# Reading an antibody interface with a DUF4115 protein, edit by edit

The starting design is an antibody Fv modelled against the strands and loops of a DUF4115 domain-containing protein from Verrucomicrobiota.

Target, possibly one domain of the full protein: MALNRKLSPILRGRPIVKYEARPGQLSITFADGSCLVVRLAGEAPPFSGTGTVEKVLEAGDRFSLVLESGSRLELTLAEPGASVSLRDGRGQVEYLG

Starting design: VH: QVQLVQSGAEVKKPGASVKVSCKASGYTFSQYMINWVRQAPRQGLEWMGMIILQFDITRYAQKFKDRVTMTRDTSTSTVYMELSSLRSEDTAVYYCARWDITGDGPRLAYWGQGTLVTVSS VL: DIVMTQTPLSLSVTPGQPASISCRSSESLRAGNSYDFLYWYLHKPGQPPQLLIYLVDDRFSGVPDRFSGSGSGTDFTLKISRVEAEDVGVYYCMQFKKLLSTFGGGTKVEIK

Predicted starting complex, target first:
Amino acid sequence: MALNRKLSPILRGRPIVKYEARPGQLSITFADGSCLVVRLAGEAPPFSGTGTVEKVLEAGDRFSLVLESGSRLELTLAEPGASVSLRDGRGQVEYLG
Amino acid sequence: QVQLVQSGAEVKKPGASVKVSCKASGYTFSQYMINWVRQAPRQGLEWMGMIILQFDITRYAQKFKDRVTMTRDTSTSTVYMELSSLRSEDTAVYYCARWDITGDGPRLAYWGQGTLVTVSS
Amino acid sequence: DIVMTQTPLSLSVTPGQPASISCRSSESLRAGNSYDFLYWYLHKPGQPPQLLIYLVDDRFSGVPDRFSGSGSGTDFTLKISRVEAEDVGVYYCMQFKKLLSTFGGGTKVEIK
């Protein structure tokens, strides 16, 4: 998998504080109020931990959120290049992809 | 409506511990973070720490990390702050407050009424 | 921990006159490309702290428009365009970068 060079520096250092899964979608909220929304091809994986984002890896429809602990949240995107959004705490877009 | 209701005032002797409760209502308890802040007469406002309720994860200010414990009970929507090895300097009003991350940006807007803890010999 | 330094320590203000309070942080409060995590509170004895300004310059609900915040990075200012009797109390800046918060030392505002 390859480093997402745009999203990784944006998310690095943001602690996860909320994880919300629903059919076809995962929302992750960070302590600064920003929210990452991921459209999924399937069910969101269970996530019982938290941590600070280190980097994002991608390969085709595979999206990996890597935490500083070394833990990974592995996702399958509904549509590569059109499934990921990040909005800041005021709702303004920081990333689309 | 969001409410944070704290336990009543306490009087303690030096060396004892105190456990203050903060009961939340009017929102989904596990979706937010609770912070503890105290106001001491000579030291102003001091942030003590926080708990991330969904994950039961805590962060403490360096000043308090060896003496403070924050816990939750999701069945009663209650957060607890326990401060041990009390000293006279710990006499303060202790507040719980909710870190709100909705809508217009993150802020610490909803506060409990405060709990006076008096430490005297 | 990020140190927050407020000046002045106290203000005595004639009613209707402006007031200005400065807050300086020991490091930048900016997280990524978004905004600075700087907040202003008013604390009156016997009451919980009241949020006035969040994220540098956003007034909280119900806060009069005579309160305004400004600044970026490490230097921030709270201004009151016309001080009223109800504005008496201790003002605090607060930062909440990286899940570790600190308050400034406070600025007491009084009417003379």

The prefixes H: and L: mark the antibody's heavy and light chains, and unprefixed residues belong to the target. Numbering runs sequentially along each chain, without an antibody numbering scheme.

CDR-H2 lies against the target strand around Val17 and the loop from Phe47 to Thr50. CDR-H3 and the light chain meet the loops around Asp32 and Gly89. All structures and binding changes here are computed, and none has been checked by experiment. Each step edits the working design, the best variant so far, and is compared with it.

## The Val17 strand and neighboring loops

Step 1. H:Ile52 rests against Val17. What does H:Ile52Phe do?

Prediction: The edit is expected to reduce affinity. The variant has no reliable pose, so its contacts are unknown, but the ring may be too bulky for the space beside Val17.

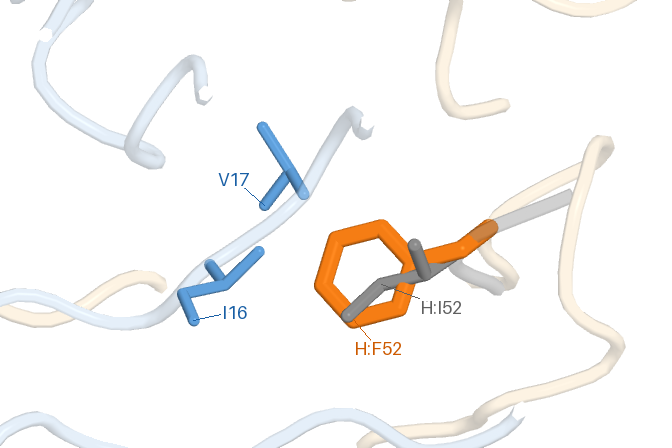
H:Ile52Phe near Ile16 and Val17, with the variant laid onto the earlier pose, the old side chain gray, the new one orange and target residues blue. Here and below, any dashes link polar atoms that lie close in one sampled model; the text goes by what most predictions agree on, which may be fewer bonds.

Step 2. In CDR-L3, L:Leu99 touches Pro15 and Ala31. How does L:Leu99Trp fare?

Prediction: It is computed to be unfavorable. Tryptophan cannot be placed with confidence; perhaps this small nonpolar patch accommodates leucine more easily than a broad indole ring.

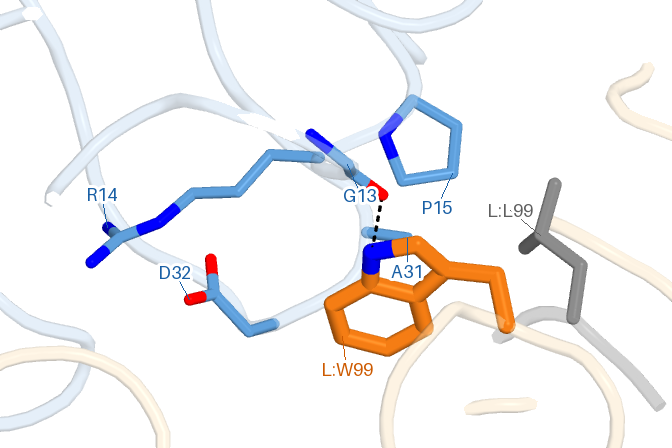
L:Leu99Trp with Gly13, Arg14, Pro15, Ala31 and Asp32.

Step 3. H:Gly105 in CDR-H3 makes a backbone-to-backbone hydrogen bond with Gly89. What follows from H:Gly105Tyr?

Prediction: Affinity is expected to fall. No dependable pose emerges, though a large side chain could plausibly obstruct the close approach of the two backbones.

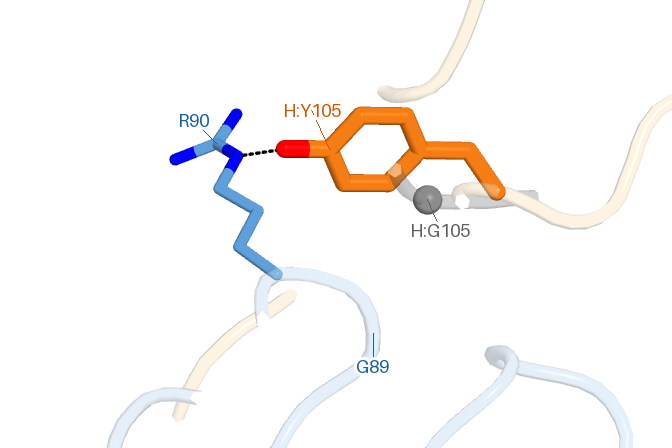
H:Gly105Tyr beside Gly89 and Arg90.

Step 4. L:Ser34 in CDR-L1 only grazes Asp88. What is the effect of L:Ser34Asp?

Prediction: Computed affinity is about the same, and serine stays. The new carboxylate sits near the like-charged Asp88. Contacts gained elsewhere, including a hydrogen bond from L:Tyr35 to the Arg90 backbone, may offset the repulsion.

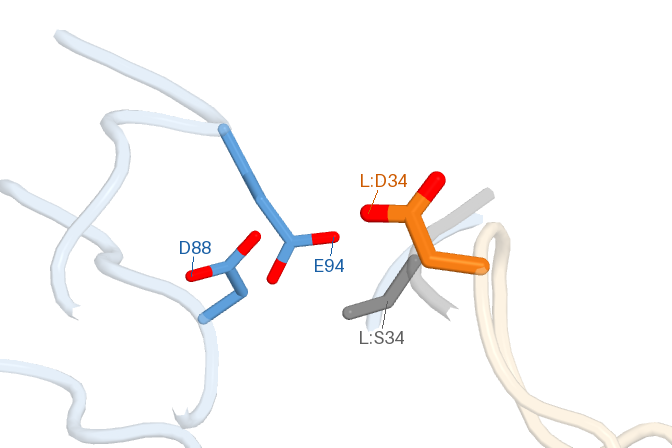
L:Ser34Asp with Asp88 and Glu94.

Step 5. H:Phe55 in CDR-H2 nestles against Ile16, Val17 and the stretch from Phe47 to Thr50. How does H:Phe55Tyr compare?

Prediction: The swap is computed to be unfavorable. Its pose is uncertain, but tyrosine adds only a hydroxyl, suggesting that the site lacks either room or a partner for that group.

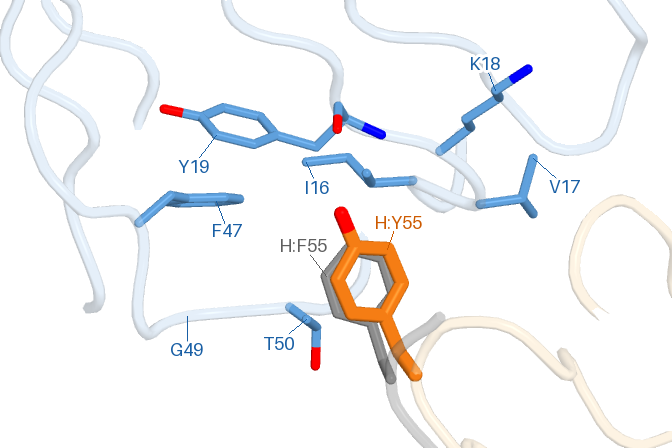
H:Phe55Tyr amid Ile16 through Tyr19, Phe47, Gly49 and Thr50.

Step 6. In CDR-H1, H:Ser30 has no lasting target contact, while H:Gln31 leans on Lys18. What comes of H:Ser30Asp/H:Gln31Glu?

Prediction: The pair is expected to enhance affinity, and both edits enter the working design. Neither new residue holds a steady contact in this model. Longer-range attraction to Lys18 is a possible reason, though this step cannot separate the two edits.

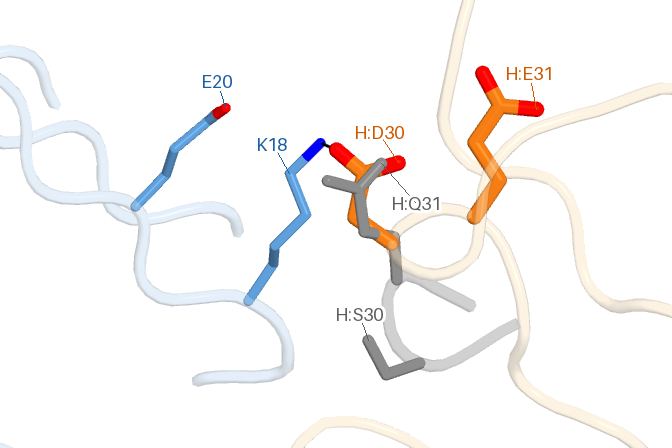
H:Ser30Asp/H:Gln31Glu near Lys18 and Glu20.

Step 7. H:Phe55 now touches Ile16 through Tyr19, Phe47, Gly49 and Thr50, and H:Trp99 in CDR-H3 brushes Ala31. What does H:Phe55Leu/H:Trp99Met do?

Prediction: This combination is computed to be unfavorable, and it yields no trustworthy pose. Replacing two aromatics with smaller, more flexible side chains may loosen the packing, but either edit could be responsible.

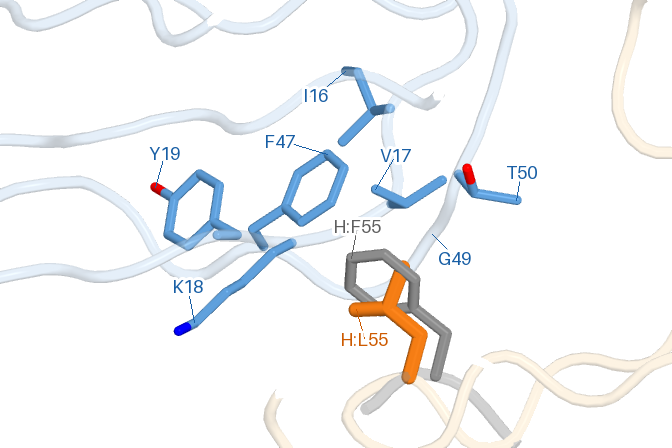
H:Phe55Leu with Ile16 through Tyr19, Phe47, Gly49 and Thr50.

## CDR-L1 at Asp32 and Asp88

Step 8. L:Phe37 lies against Asp32. How does the interface respond to L:Phe37Leu?

Prediction: The edit is expected to enhance affinity greatly and is carried forward. Leucine still touches Asp32, while L:Ala31 gains contact with Asp32, H:Pro106 reaches Gly33, and L:Ser34 hydrogen-bonds to Asp88. The smaller side chain probably lets the surrounding loops settle closer to the target.

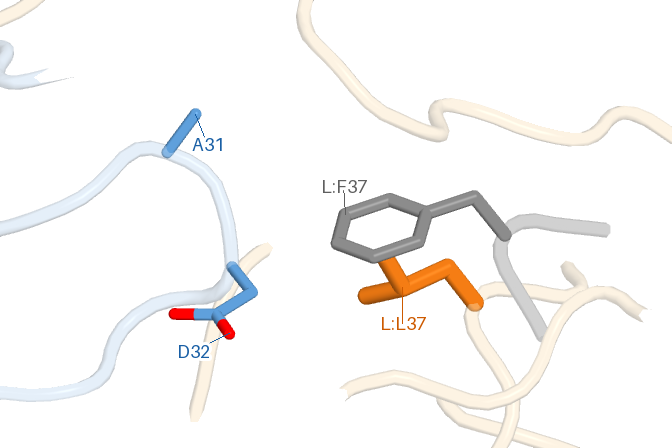
L:Phe37Leu beside the target's Ala31 and Asp32.

Step 9. H:Tyr32 in CDR-H1 contacts Lys18 and Thr29. L:Tyr35 hydrogen-bonds to the backbones of Asp32 and Gly89 and lies along Asp88 through Arg90. What happens with H:Tyr32Gly/L:Tyr35His?

Prediction: Together they are computed to be unfavorable. Glycine makes no stable contact, and histidine offers just a hydrogen bond to Arg90. The bonds from H:Gly105 to Gly89 and L:Ser34 to Asp88 also disappear. Added CDR-H2 contacts apparently cannot compensate, though each edit's share is unknown.

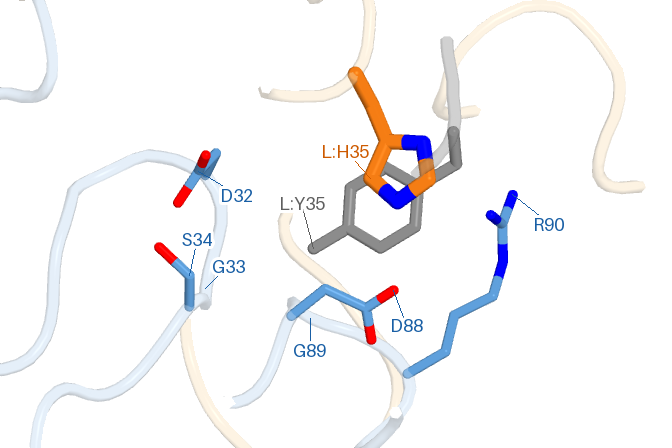
L:Tyr35His with the target's Asp32 through Ser34 and Asp88 through Arg90.

Step 10. L:Ser34 now touches Asp88 and hydrogen-bonds to it. Where does L:Ser34Lys lead?

Prediction: It is expected to reduce affinity. Lysine lies against Asp88 and Glu94 without forming a salt bridge, the hydrogen bond goes, and L:Tyr35 loses contact with Arg90. Since the shorter aspartate is tolerated in an earlier background, length may matter more than charge here.

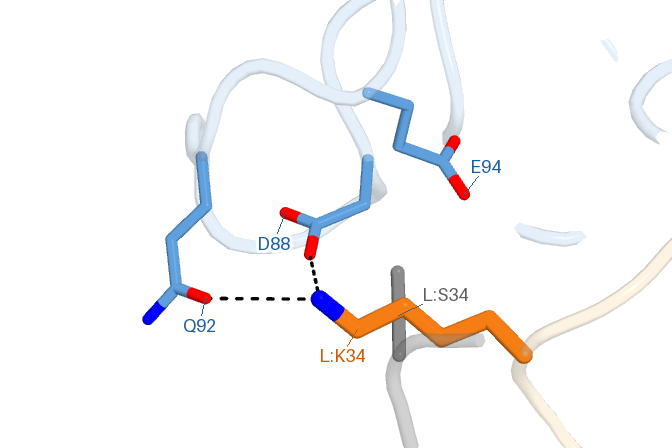
L:Ser34Lys near Asp88, Gln92 and Glu94.

## The Thr50 and Arg90 loops

Step 11. In the working design, H:Phe55 spans Ile16 through Tyr19 and Thr50. What does H:Phe55His change?

Prediction: The edit is computed to be strongly unfavorable. Histidine rests only on Gly49, and H:Glu31 no longer presses against Lys18. A smaller, polar ring seems a poor substitute for phenylalanine's hydrophobic face.

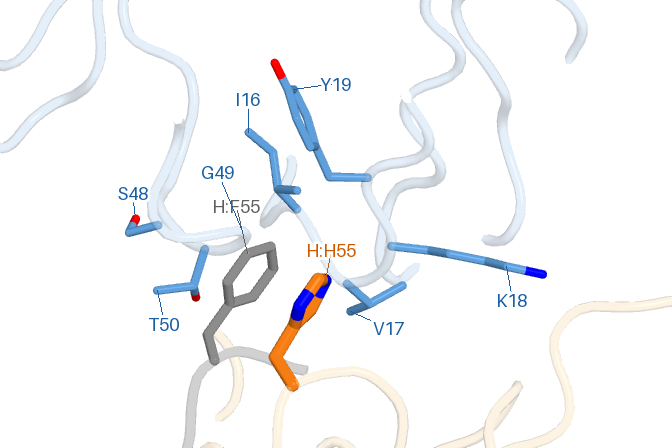
H:Phe55His with Ile16 through Tyr19 and Ser48 through Thr50.

Step 12. Starting from those same phenylalanine contacts, how does H:Phe55Ile fare?

Prediction: A large drop in affinity is expected. Isoleucine keeps only Thr50, and the packing of H:Glu31 with Lys18 and H:Pro106 with Gly33 is lost. Hydrophobicity alone appears insufficient without the ring's reach and flat shape.

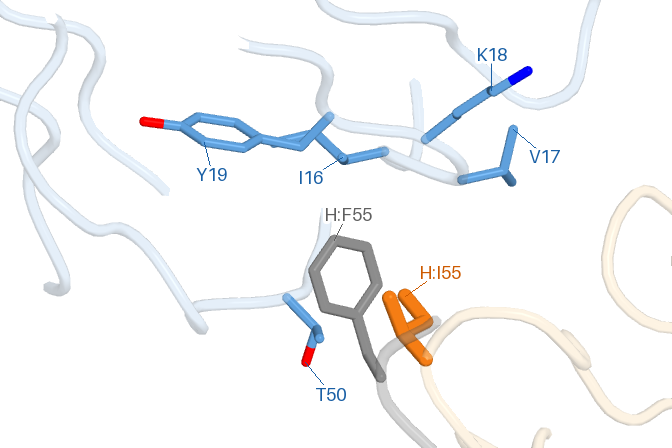
H:Phe55Ile beside Ile16 through Tyr19 and Thr50.

Step 13. H:Asp104 in CDR-H3 skims Gly89 and Arg90, while L:Tyr35 bridges the Asp32 and Gly89 backbones. What results from H:Asp104Tyr/L:Tyr35Lys?

Prediction: The pair is expected to reduce affinity sharply. H:Tyr104 hardly reaches Arg90, and L:Lys35 replaces the bridge with a positive charge near that arginine. H:Gly105 loses its bond to Gly89, although L:Gly32 gains a backbone bond to Arg12. Repulsion and lost hydrogen bonds are plausible causes, with neither edit tested alone.

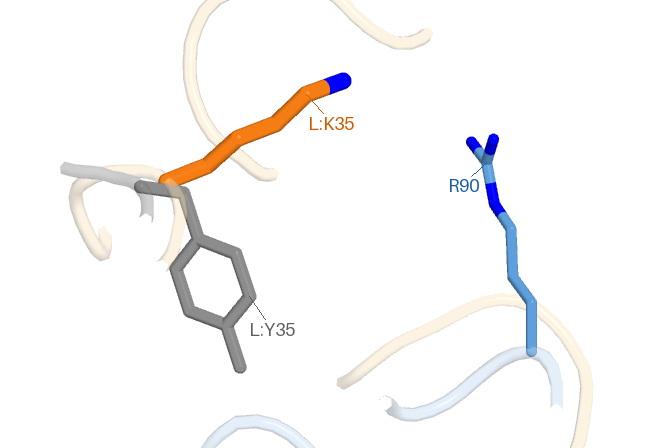
L:Tyr35Lys near Arg90, with the old binder laid onto the new pose.

Step 14. H:Ile57 in CDR-H2 sits against Thr50. What is the effect of H:Ile57Asn?

Prediction: The edit is computed to be favorable and joins the working design. Asparagine retains the Thr50 contact, and H:Phe55 adds one with Ser48. A polar side chain may suit the threonine better, although no new hydrogen bond appears.

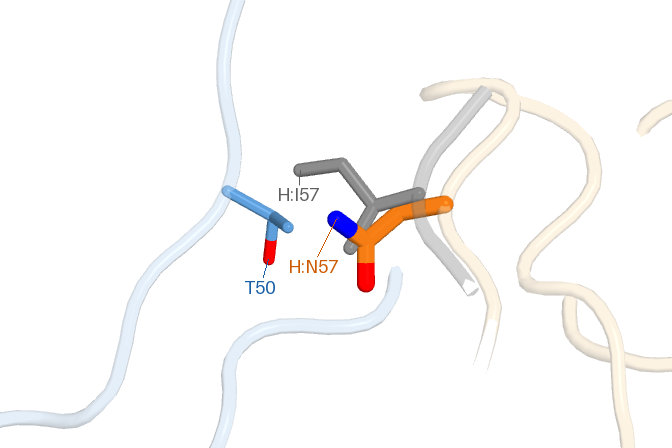
H:Ile57Asn next to Thr50.

## The Lys18 strand and the interface rim

Step 15. H:Glu31 now lies against Lys18 and forms a salt bridge with it. What does H:Glu31Gln, a return to the starting residue, do?

Prediction: It is expected to reduce affinity. Glutamine touches Lys18 without the salt bridge, and H:Trp99 loses its packing with Ala31. Because the two side chains are similar in size, the negative charge probably accounts for the difference.

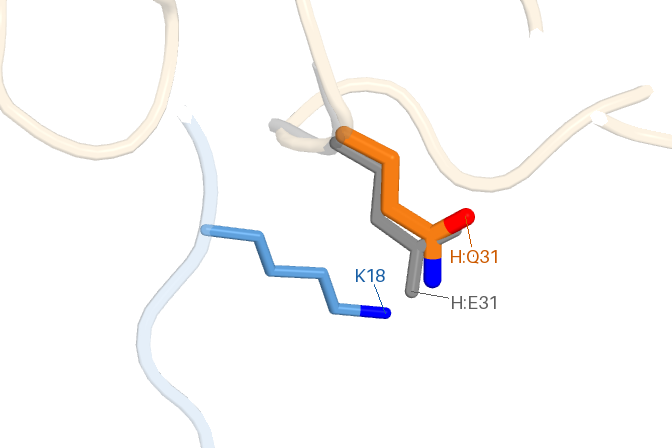
H:Glu31Gln beside Lys18.

Step 16. With H:Asn57 in place, H:Phe55 contacts Ile16 through Lys18 and Phe47 through Thr50. How does H:Phe55Ile behave in this setting?

Prediction: It is again computed to be highly unfavorable. Isoleucine touches only Thr50, H:Asn57 loses that residue, and H:Tyr32 parts from Lys18 and Thr29. H:Trp99 gains a bond to the Ala31 backbone, but the wider losses suggest that the phenyl ring helps seat its neighbors.

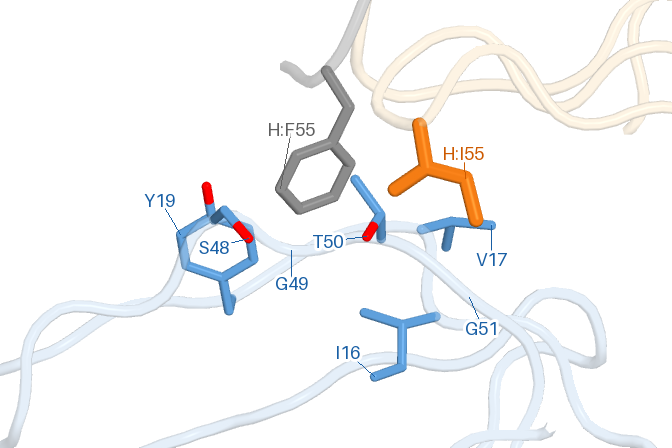
H:Phe55Ile with Ile16, Val17, Tyr19 and Ser48 through Gly51.

Step 17. H:Asp104 grazes Gly89, and L:Asn33 in CDR-L1 makes glancing contact with Ile10, Arg14 and Glu94. What follows from H:Asp104Asn/L:Asn33Asp?

Prediction: Affinity is expected to fall steeply. H:Asn104 brushes Gly89 and Arg90, L:Asp33 brushes Glu94, and L:Ser34 gains a hydrogen bond to Glu94. These contacts do not explain so large an effect. Removing a negative charge near Arg90 or adding one near Glu94 might contribute.

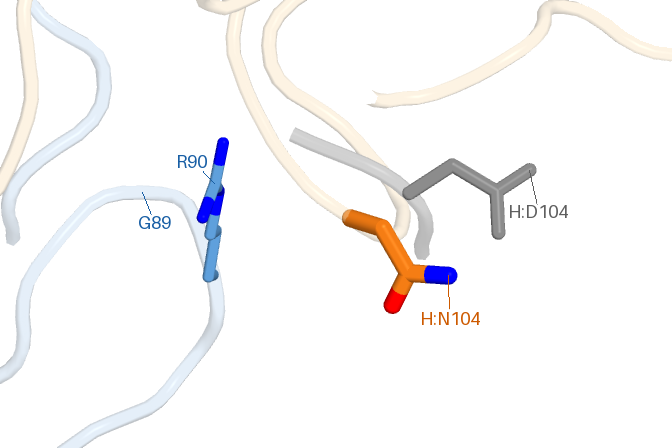
H:Asp104Asn with Gly89 and Arg90.

Step 18. H:Gln54 touches Tyr19 and hydrogen-bonds to its backbone, while H:Phe55 spans the Val17 strand and Thr50 loop. How does H:Gln54Asn/H:Phe55Ile compare?

Prediction: The combination is computed to be very unfavorable. The shorter asparagine loses Tyr19 and scarcely reaches Val17 and Lys18, while isoleucine retains just Val17 and Thr50. CDR-H1 also loses packing with Lys18 and Thr29. H:Phe55Ile alone carries a large predicted penalty, so the cost of H:Gln54Asn is unclear.

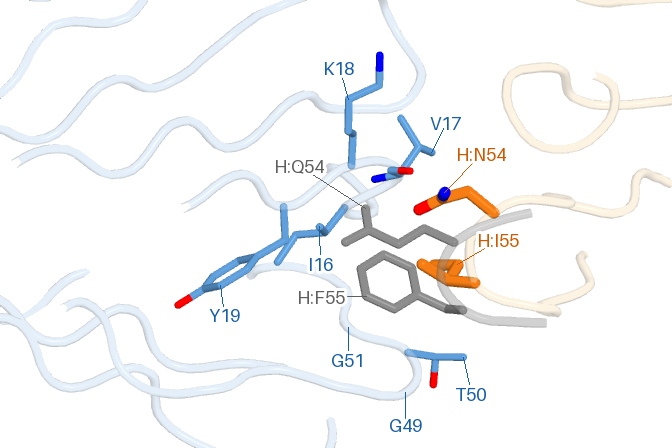
H:Gln54Asn/H:Phe55Ile amid Ile16 through Tyr19 and Gly49 through Gly51.

## The whole interface

The best design in the series carries H:Ser30Asp/H:Gln31Glu/H:Ile57Asn/L:Phe37Leu. Together these edits are expected to enhance affinity greatly over the start, and the interface is modelled with moderate confidence.

Final design: VH: QVQLVQSGAEVKKPGASVKVSCKASGYTFDEYMINWVRQAPRQGLEWMGMIILQFDNTRYAQKFKDRVTMTRDTSTSTVYMELSSLRSEDTAVYYCARWDITGDGPRLAYWGQGTLVTVSS VL: DIVMTQTPLSLSVTPGQPASISCRSSESLRAGNSYDLLYWYLHKPGQPPQLLIYLVDDRFSGVPDRFSGSGSGTDFTLKISRVEAEDVGVYYCMQFKKLLSTFGGGTKVEIK

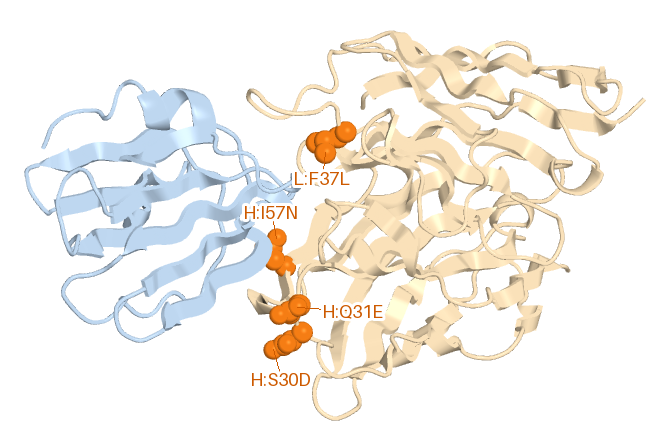
The final complex, with the target pale blue, the binder pale orange and side chains that differ from the start as orange spheres.

Against this target, the predictions most consistently favor H:Phe55, a flat, nonpolar ring between the Val17 strand and the Thr50 loop. They also favor a negative charge facing Lys18, supplied by H:Glu31, a compact hydrophobic L:Leu37 against Asp32, and a polar H:Asn57 beside Thr50. The separate value of H:Asp30 is unknown.

Around those positions, they favor keeping the mid-sized aliphatic H:Ile52 and L:Leu99, a short side chain such as L:Ser34, and H:Gly105 with its backbone bond. L:Tyr35 and H:Gln54 also appear worth keeping for their hydrogen bonds to the target backbone, though that evidence comes only from paired edits.

The predictions argue against tyrosine, histidine or isoleucine in place of H:Phe55, lysine in place of L:Ser34, and bulky aromatics in place of H:Ile52, H:Gly105 or L:Leu99. More tentatively, they discourage adding positive charge, or removing negative charge, near Arg90.